# An antibody Fv against a Bacillaceae metal ABC transporter ATPase

The target sequence, which may be one domain of the ATPase: MLTKIKNTLVHTKIEKLLKKYEIIVKHYLPGRIRLGFSEWEEKSESVITMLDELRKDPDIYSIEFTKETGSVLILFNKEEMNNRSTLERWLRTIEKYA

The starting Fv: VH: QVQLQQSRAELARPGASVKMSCKASGYTFTDKDMQWVKQRPGQALEWIGYIWPLSDSTKNNQKFKDKATLTADKSSSTAYMQLSSLTSDDSAVYYCARMSADDSYWGQGTTLTVSS VL: DIVLTQSPAILSVTPGDSVSLSCRASQSVGNDPHWYQQRSHESPRLLITYTSTLQSGIPSRFSGNGSGTDFTLNINSVETEDFGMYFCQQNYRQIYTFGGGTKLEIK

The predicted pose of the binder on its target:
Amino acid sequence: MLTKIKNTLVHTKIEKLLKKYEIIVKHYLPGRIRLGFSEWEEKSESVITMLDELRKDPDIYSIEFTKETGSVLILFNKEEMNNRSTLERWLRTIEKYA
Amino acid sequence: QVQLQQSRAELARPGASVKMSCKASGYTFTDKDMQWVKQRPGQALEWIGYIWPLSDSTKNNQKFKDKATLTADKSSSTAYMQLSSLTSDDSAVYYCARMSADDSYWGQGTTLTVSS
Amino acid sequence: DIVLTQSPAILSVTPGDSVSLSCRASQSVGNDPHWYQQRSHESPRLLITYTSTLQSGIPSRFSGNGSGTDFTLNINSVETEDFGMYFCQQNYRQIYTFGGGTKLEIK
């Protein structure tokens, strides 16, 4: 129960960051997420830098960007979605370059 | 249809440098990493590195850090690999490849022969 | 660095035989590995991703399985077009490695 409550807090922080930067979750499966960056694709050396830093993470397997649609496909270690320390690491990377 | 068209075979002397090309079509060049792979005759594949053309970021196999330089030209949708300080061990077929999450497309290979 | 060790190096069979090719990783490889076929004088061809996901257009006689560090490519009833090189590949943490390969040849 305590671990689940703490993971919920991290998920809430991630959701708030997605809203702040107008990032839309287009599709999600375990280990696979597609994000939309419609407001960011024309402004965004910082989005590109953020993606480059995220893809260095040991639990991020690939990031594929489609510039025409502002879409980013992220493949990741599905075993990490309930790992608070991993989620917090990803959150710190997003916050640093946002 | 995704296609990767590689430059013609190269013949070089020891100590020289060569630069090979890989022209991409059928997809948006900047969206995906471009991989480079070495294969000596009758031997296994060796990963050299990749370039992400959107950001120009690269990552190299440590073995090839001082051997191979990867670049990309977004305007021509072409990736390049330069090999320096050539020796006979550099004689091989070199492939470019797009190895994505769900698919894999390979060029036809460029043969490099290094002879004294 | 993750090392992929394939065995056997050479596998001599008669068409119609069923075979298994081994790939052992030196440590866990996340959702990897992937399997490639390379016929003589051809570029590599992706057969299977993420241990067991068969690629579109690949015959169902090919299958993959494994867990931990031990992985297998299976070919049920080898056909004449199946002879060639097979290798496993991983890209955990954006570092790509290939196994040494198994040559499948006619007995």
């Amino acid at each position: 129960m305590l671990t689940k409550i703490k993971n919920t807090l991290v998920h809430t922080k991630i959701e708030k960051l997605l809203k702040k930067y107008e990032i839309i979750v287009k599709h999600y499966l375990p280990g696979r997420i597609r994000l939309g960056f419609s407001e960011w694709e024309e402004k965004s050396e910082s989005v590109i830098t953020m993606l480059d830093e995220l893809r260095k993470d040991p639990d991020i397997y690939s990031i594929e960007f489609t510039k025409e649609t502002g879409s980013v496909l992220i493949l990741f270690n599905k075993e990490e979605m309930n790992n608070r320390s991993t989620l917090e690491r990803w959150l710190r990377t997003i916050e640093k370059y946002a | 249809q995704v296609q990767l068209q590689q430059s013609r075979a190269e013949l070089a002397r020891p100590g020289a440098s060569v630069k090979m090309s890989c022209k991409a079509s059928g997809y948006t060049f900047t969206d995906k990493d471009m991989q480079w792979v070495k294969q000596r005759p009758g031997q296994a594949l060796e990963w050299i590195g990749y370039i992400w053309p959107l950001s120009d970021s690269t990552k190299n196999n440590q073995k090839f850090k001082d051997k191979a330089t990867l670049t990309a030209d977004k305007s021509s949708s072409t990736a390049y690999m330069q090999l320096s300080s050539l020796t006979s061990d550099d004689s091989a077929v070199y492939y470019c490849a797009r190895m994505s999450a769900d698919d894999s497309y390979w060029g036809q290979g460029t043969t490099l022969t290094v002879s004294s | 660095d993750i090392v992929l060790t394939q065995s056997p190096a050479i596998l001599s069979v008669t068409p119609g035989d069923s075979v298994s090719l081994s790939c052992r990783a030196s440590q866990s490889v996340g959702n990897d590995p992937h399997w490639y076929q390379q016929r003589s004088h051809e570029s590599p061809r992706l057969l299977i991703t993420y241990t067991s996901t068969l690629q579109s257009g690949i015959p169902s006689r090919f299958s993959g399985n494994g867990s931990g560090t031990d992985f297998t490519l299976n070919i049920n009833s080898v056909e004449t077009e199946d002879f060639g090189m097979y290798f496993c590949q991983q890209n955990y943490r954006q570092i790509y490695t290939f196994g040494g390969g198994t040559k499948l040849e006619i007995k």

Binder residues carry H: for the heavy chain or L: for the light chain, target residues have no prefix, and numbering is sequential along each chain. Every structure and binding effect here is computed, not measured.

The site spans a helix and neighboring strands. At the start, CDR-H2 covers the helix, with H:Trp52 against Leu51, Asp52 and Arg55. CDR-H1 follows the stretch from Glu64 to Glu68, CDR-H3 reaches Arg32 and Leu75, and the light chain gathers around Tyr61. Each step mutates the working design, meaning the best one so far.

## Around the target's arginines

Step 1 makes H:Asp33→Asn and L:Arg93→Met, and the model predicts impaired binding. Originally, H:Asp33 forms a salt bridge with Arg55, and L:Arg93 rests on Pro58. Both mutations remove a charge, but the variant cannot be placed reliably on the target, so the cause stays open. The starting Fv remains the working design.

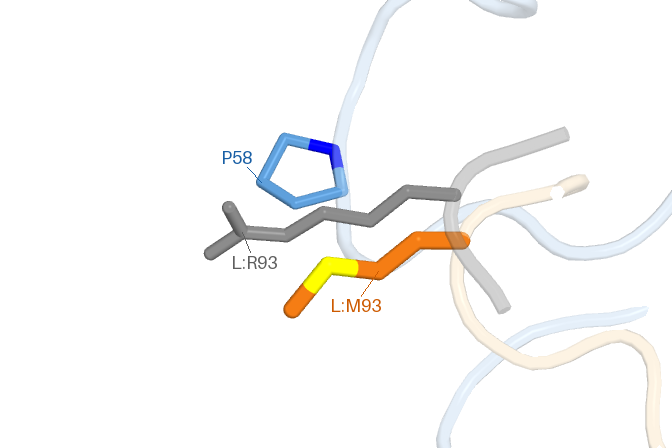
L:Arg93→Met beside Pro58, with the old side chain in gray, the new one in orange and the target residue in blue. These views use one predicted model apiece and draw its polar contacts as dashes; the text follows the consensus of the predictions, so the two can differ.

Step 2 brings H:Asp102→Glu and L:Asp32→Phe, and the predicted effect on binding is favorable. Glutamate, one carbon longer, keeps the salt bridge with Arg32 and also reaches Leu75. L:Asp32 has no lasting contact, whereas the phenylalanine lies against Tyr61, as L:Tyr50 now does too. Covering more nonpolar surface while keeping the charge pair plausibly explains the gain. Both mutations carry forward.

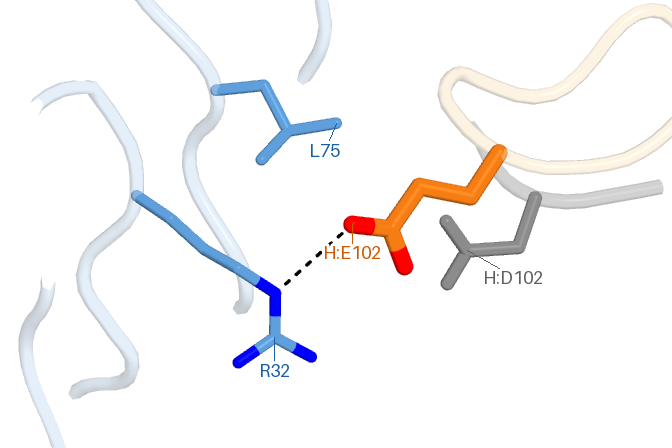
H:Asp102→Glu with the target's Arg32 and Leu75.

## CDR-H2 and the helix

Step 3 combines H:Ser55→Asn with L:Arg93→Val, and for this variant the predicted affinity declines sharply. In the working design, H:Ser55 hydrogen-bonds to Asp52 and L:Arg93 still leans on Pro58. The variant has no dependable binding geometry. A larger amide may fit poorly where a small hydroxyl meets the helix, though the valine could also be responsible. Neither is kept.

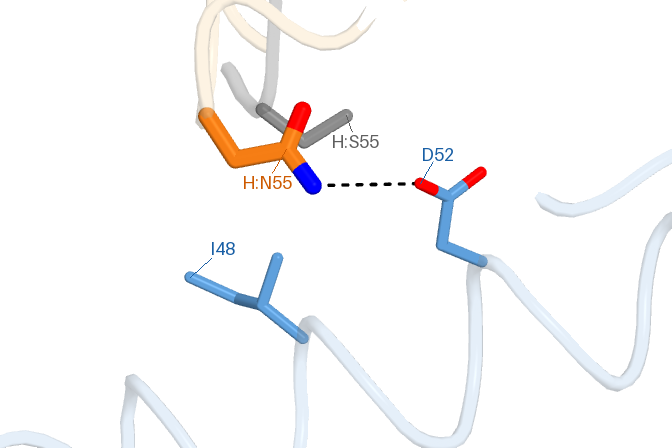
H:Ser55→Asn near the target's Ile48 and Asp52.

With H:Trp52→Glu and L:Asn91→Tyr in place at step 4, the binder's hold is expected to loosen greatly. The tryptophan spreads across Ile48, Leu51, Asp52 and Arg55, while L:Asn91 only grazes Tyr61. No convincing complex emerges afterward. Glutamate would remove a broad nonpolar surface and put a negative charge near Asp52, a likely cost whatever the tyrosine does. The pair is dropped.

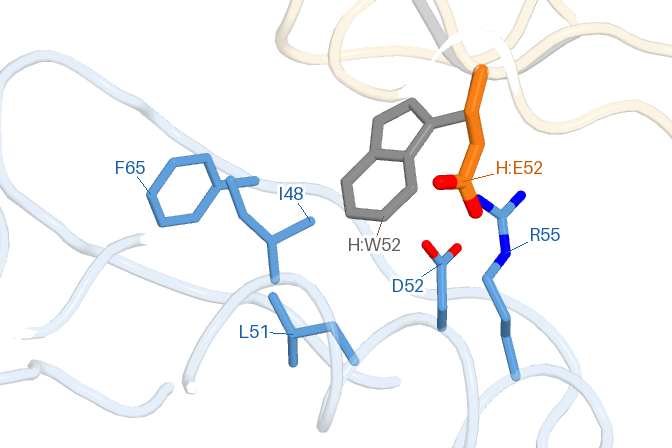
H:Trp52→Glu laid onto the earlier design's pose, with Ile48, Leu51, Asp52, Arg55 and Phe65.

What H:Tyr50→Arg and H:Trp52→Arg do to predicted binding in step 5 is reduce it severely. H:Tyr50 only brushes Arg55, so the tryptophan has more contact to lose, and again the model cannot settle on a placement. Two new positive charges near Arg55 may add repulsion. With both charges now faring badly at H:52, albeit alongside other mutations, this patch seems to favor a large ring. The working design stands.

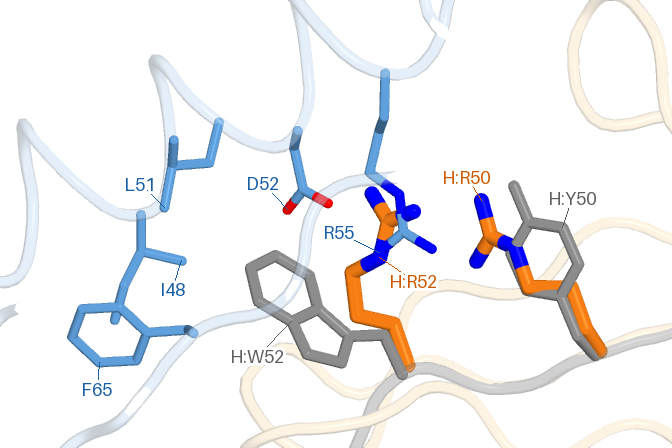
H:Trp52→Arg and H:Tyr50→Arg laid onto the earlier design's pose, with Ile48, Leu51, Asp52, Arg55 and Phe65.

Step 6, H:Ser57→Phe with L:Asn91→Leu, is predicted to improve binding. The serine's hydrogen bond to Asp52 gives way to a ring lying across Asp52, Arg55 and Lys56. Arginine and lysine have long hydrocarbon stems, so even a charged helix can support an aromatic side chain. The leucine turns a glancing touch on Tyr61 into real packing.

Elsewhere, L:Gln94 meets Arg55, H:Lys32 stops packing against Glu64, and L:Asn31 lets go of Tyr61. The new packing apparently outweighs the losses, and both mutations join the working design.

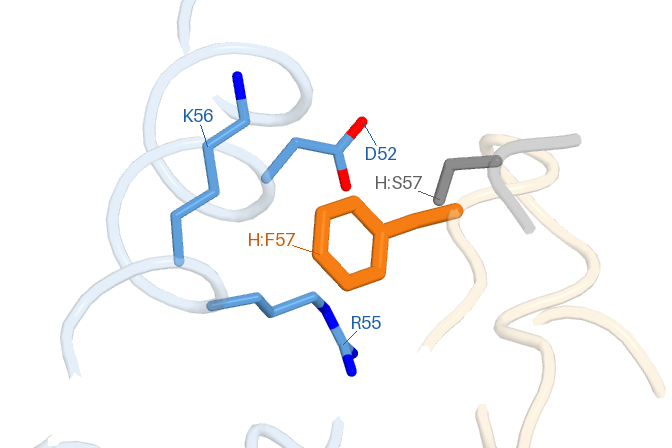
H:Ser57→Phe with the target's Asp52, Arg55 and Lys56.

## CDR-H1, CDR-L1 and the strands

For step 7, H:Asp33→Phe with L:Arg93→Gly, the model predicts improved binding. The salt bridge from H:33 to Arg55 is replaced by a ring packed against both Arg55 and Glu64. Glycine gives up the Pro58 contact and only skims Tyr61. H:Glu102 gains a salt bridge with Arg34, L:Phe32 reaches Gly31, and L:Tyr50 settles on Arg32. Meanwhile, H:Asp31 loses its backbone hydrogen bond with Phe65 and its packing on Thr66, and H:Lys32 loses its salt bridge with Glu64.

Step 1 neutralizes the same two positions with the opposite result, which suggests that the replacements matter more than the lost charges. The ring may fill space that asparagine cannot, and glycine may let CDR-L3 adjust. Both are kept.

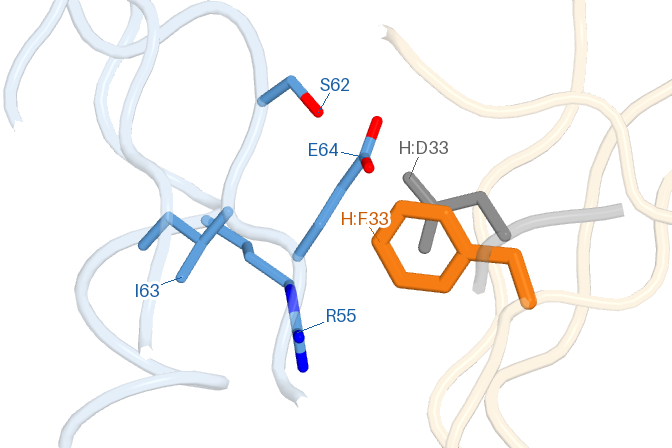
H:Asp33→Phe among the target's Arg55, Ser62, Ile63 and Glu64.

Step 8 introduces H:Lys32→Tyr and L:Tyr96→Arg, with a favorable computed effect on binding. The lysine by now only brushes Phe65 and Thr66, whereas tyrosine packs against Thr66. L:96 stays marginal, grazing Ser62 before and both Ser62 and Glu64 after. H:Asp31 regains Thr66 and hydrogen-bonds to the Glu68 backbone, and L:Tyr92 picks up Lys78. A better-seated CDR-H1 may help, as may a positive charge near Glu64. Both mutations carry forward.

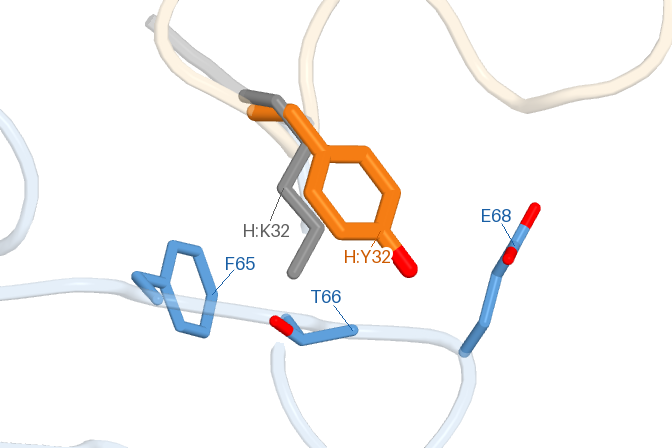
H:Lys32→Tyr with the target's Phe65, Thr66 and Glu68.

For the step 9 variant, L:Asn31→Asp with L:Thr51→Val, predicted affinity holds about steady. L:31 loses a faint touch on Leu29, and L:51 has no stable contact in either form. These positions seem too peripheral here to matter much, and the working design is unchanged.

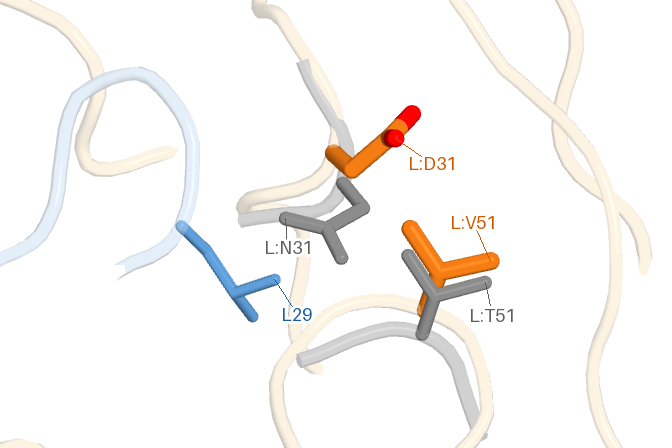
L:Asn31→Asp and L:Thr51→Val, shown with the target's Leu29.

## Across the helix and strands

Once step 10 adds H:Phe57→Leu and L:Gly30→Leu, the modelled hold on the target loosens drastically. Beforehand, the phenylalanine covers Asp52, Arg55 and Lys56, and the glycine just reaches Lys78. Afterward there is no trustworthy arrangement to inspect. Losing the ring may hurt, but earlier designs dock with serine there, so crowding or backbone strain at L:30 is also a candidate. Both mutations are discarded.

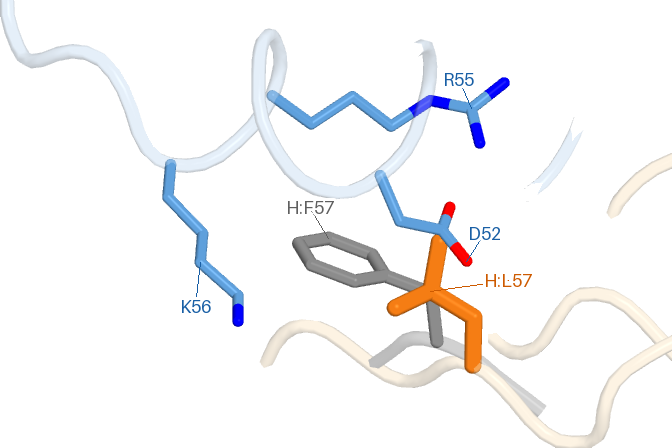
H:Phe57→Leu laid onto the earlier design's pose, with Asp52, Arg55 and Lys56.

What H:Phe33→Tyr and H:Ala101→Ser do to predicted binding in step 11 is essentially nothing. Tyrosine keeps the packing on Arg55 and Glu64, adds a hydrogen bond to Arg55, and trades packing on Ile63 for a bond to its backbone. Serine retains the backbone hydrogen bond to Glu64 and adds one from its side chain, while H:Asp31 loses its bond to the Glu68 backbone. The new bonds may only repay the cost of taking hydroxyls out of water. Neither mutation is adopted.

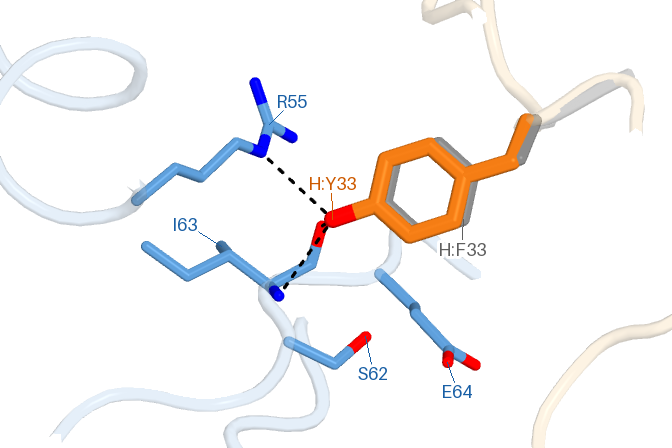
H:Phe33→Tyr among the target's Arg55, Ser62, Ile63 and Glu64.

Step 12, H:Tyr27→Phe with L:Phe32→Met, is expected to make little difference to binding. H:27 loses only a slight contact with Glu68. Methionine covers Gly31 and Leu75 just as the phenylalanine does, and L:Leu91 also reaches Leu75. Nonpolar bulk therefore seems sufficient at L:32, with or without a ring. The working design stays as it is.

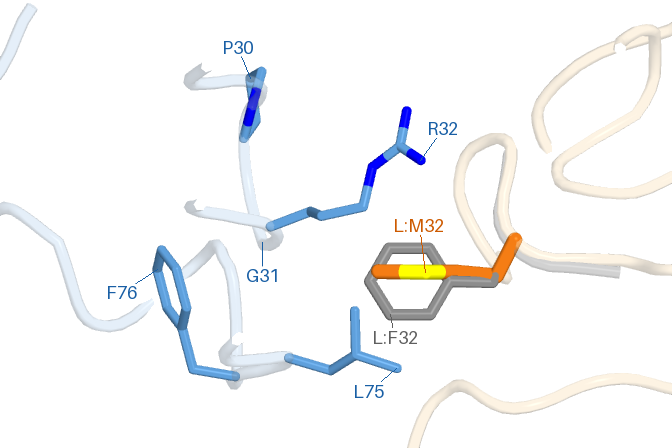
L:Phe32→Met with the target's Pro30, Gly31, Arg32, Leu75 and Phe76.

For H:Thr28→His and H:Phe57→Tyr in step 13, the model reports roughly unaltered binding. Histidine still packs against Glu68 and hydrogen-bonds to it, though without threonine's backbone bond. Tyrosine covers the same helix residues as phenylalanine, and L:Tyr92 stops packing on Lys78. The replacements appear to do much the same jobs as the originals, and they are not carried forward.

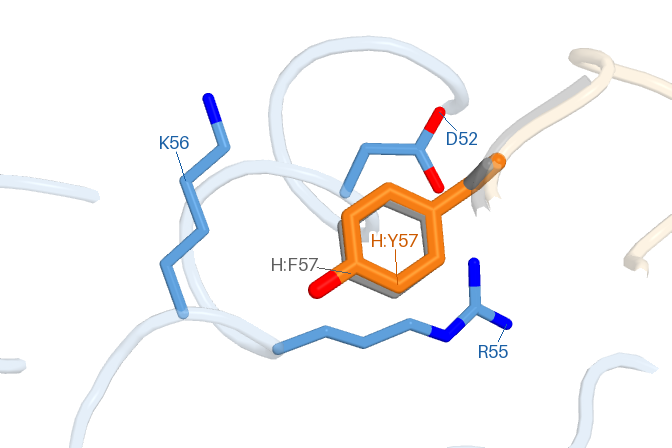
H:Phe57→Tyr with the target's Asp52, Arg55 and Lys56.

## Polar CDR-H2 residues and light-chain tyrosines

Step 14 pairs H:Lys59→Gly with L:Tyr50→Ser, and the predicted effect on binding is unfavorable. The lysine's hydrogen bond to the Arg55 backbone disappears, and serine offers Arg32 a hydrogen bond in place of ring packing. L:Phe32 shifts from Leu75 to Arg32, L:Gln94 meets Tyr61, and H:Asp31 loses its contacts with Thr66 and the Glu68 backbone. The new contacts seem not to make up for removing two large side chains, and the pair is dropped.

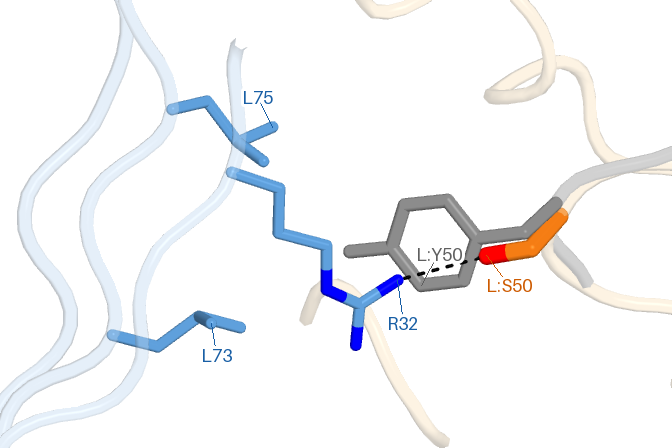
L:Tyr50→Ser with the target's Arg32, Leu73 and Leu75.

For the step 15 variant, H:Ser55→Asn with L:Tyr92→Asp, predicted affinity declines steeply. The binder takes a different pose, and asparagine does not keep serine's hydrogen bond to Asp52. L:Tyr92 packs against Tyr61, Asn77 and Lys78 and hydrogen-bonds to Asn77 and the Lys78 backbone, whereas aspartate scarcely reaches any of them. Either loss could be decisive: H:Ser55→Asn also features in the large drop at step 3, but is never tested alone. Neither mutation is kept.

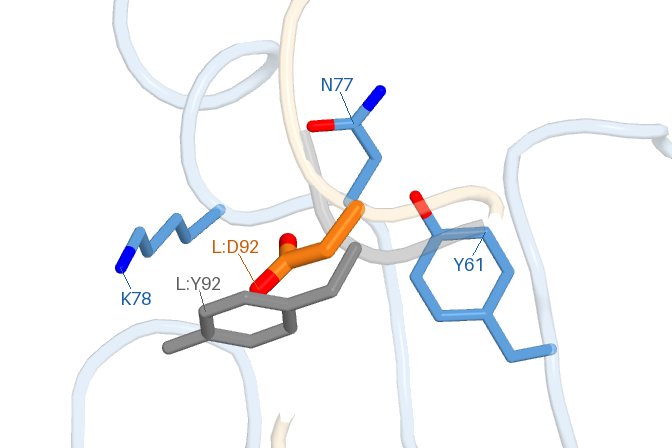
L:Tyr92→Asp with Tyr61, Asn77 and Lys78, the old binder laid onto the new pose.

## The whole interface

The best design is the one from step 8: VH: QVQLQQSRAELARPGASVKMSCKASGYTFTDYFMQWVKQRPGQALEWIGYIWPLSDFTKNNQKFKDKATLTADKSSSTAYMQLSSLTSDDSAVYYCARMSAEDSYWGQGTTLTVSS VL: DIVLTQSPAILSVTPGDSVSLSCRASQSVGNFPHWYQQRSHESPRLLITYTSTLQSGIPSRFSGNGSGTDFTLNINSVETEDFGMYFCQQLYGQIRTFGGGTKLEIK

It carries H:Lys32→Tyr, H:Asp33→Phe, H:Ser57→Phe, H:Asp102→Glu, L:Asp32→Phe, L:Asn91→Leu, L:Arg93→Gly and L:Tyr96→Arg. It is predicted to bind far better than the starting Fv, and its interface is modelled with confidence.

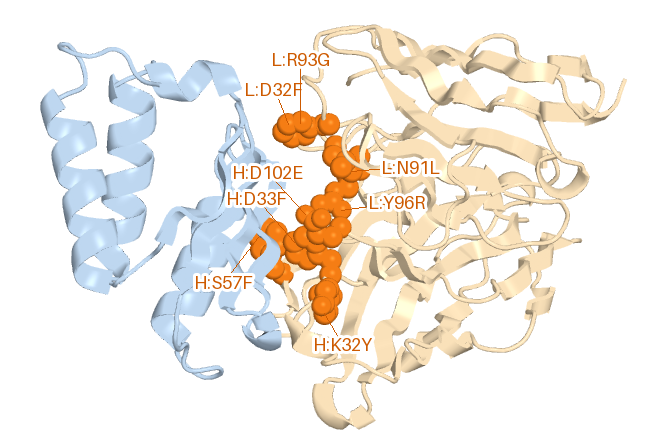
The final complex, with the target in pale blue, the binder in pale orange and side chains that differ from the start as orange spheres.

Because the mutations come in pairs, preferences at single positions are inferences. On the helix, the predictions favor broad rings: tryptophan at H:52, and phenylalanine or tyrosine at H:33 and H:57, all touching Arg55. Beside them, they favor a small serine at H:55 for Asp52 and a lysine at H:59 that reaches the Arg55 backbone.

Along and beside the strands, they favor tyrosine at H:32 against Thr66, a hydrogen-bonding threonine or histidine at H:28 for Glu68, a small residue at H:101 whose backbone meets Glu64, and glutamate at H:102 for Arg34. The light chain does best with phenylalanine or methionine at L:32 over Gly31 and Leu75, tyrosine at L:50 on Arg32, and tyrosine at L:92 across Tyr61, Asn77 and Lys78.

The predictions argue against a charge at H:52, asparagine at H:55, leucines at H:57 and L:30 together, and shrinking H:Lys59, L:Tyr50 or L:Tyr92. Extra hydroxyls bring no clear gain. Charged as this site is, the favored designs cover much of it with aromatic rings and keep well-placed polar contacts around them.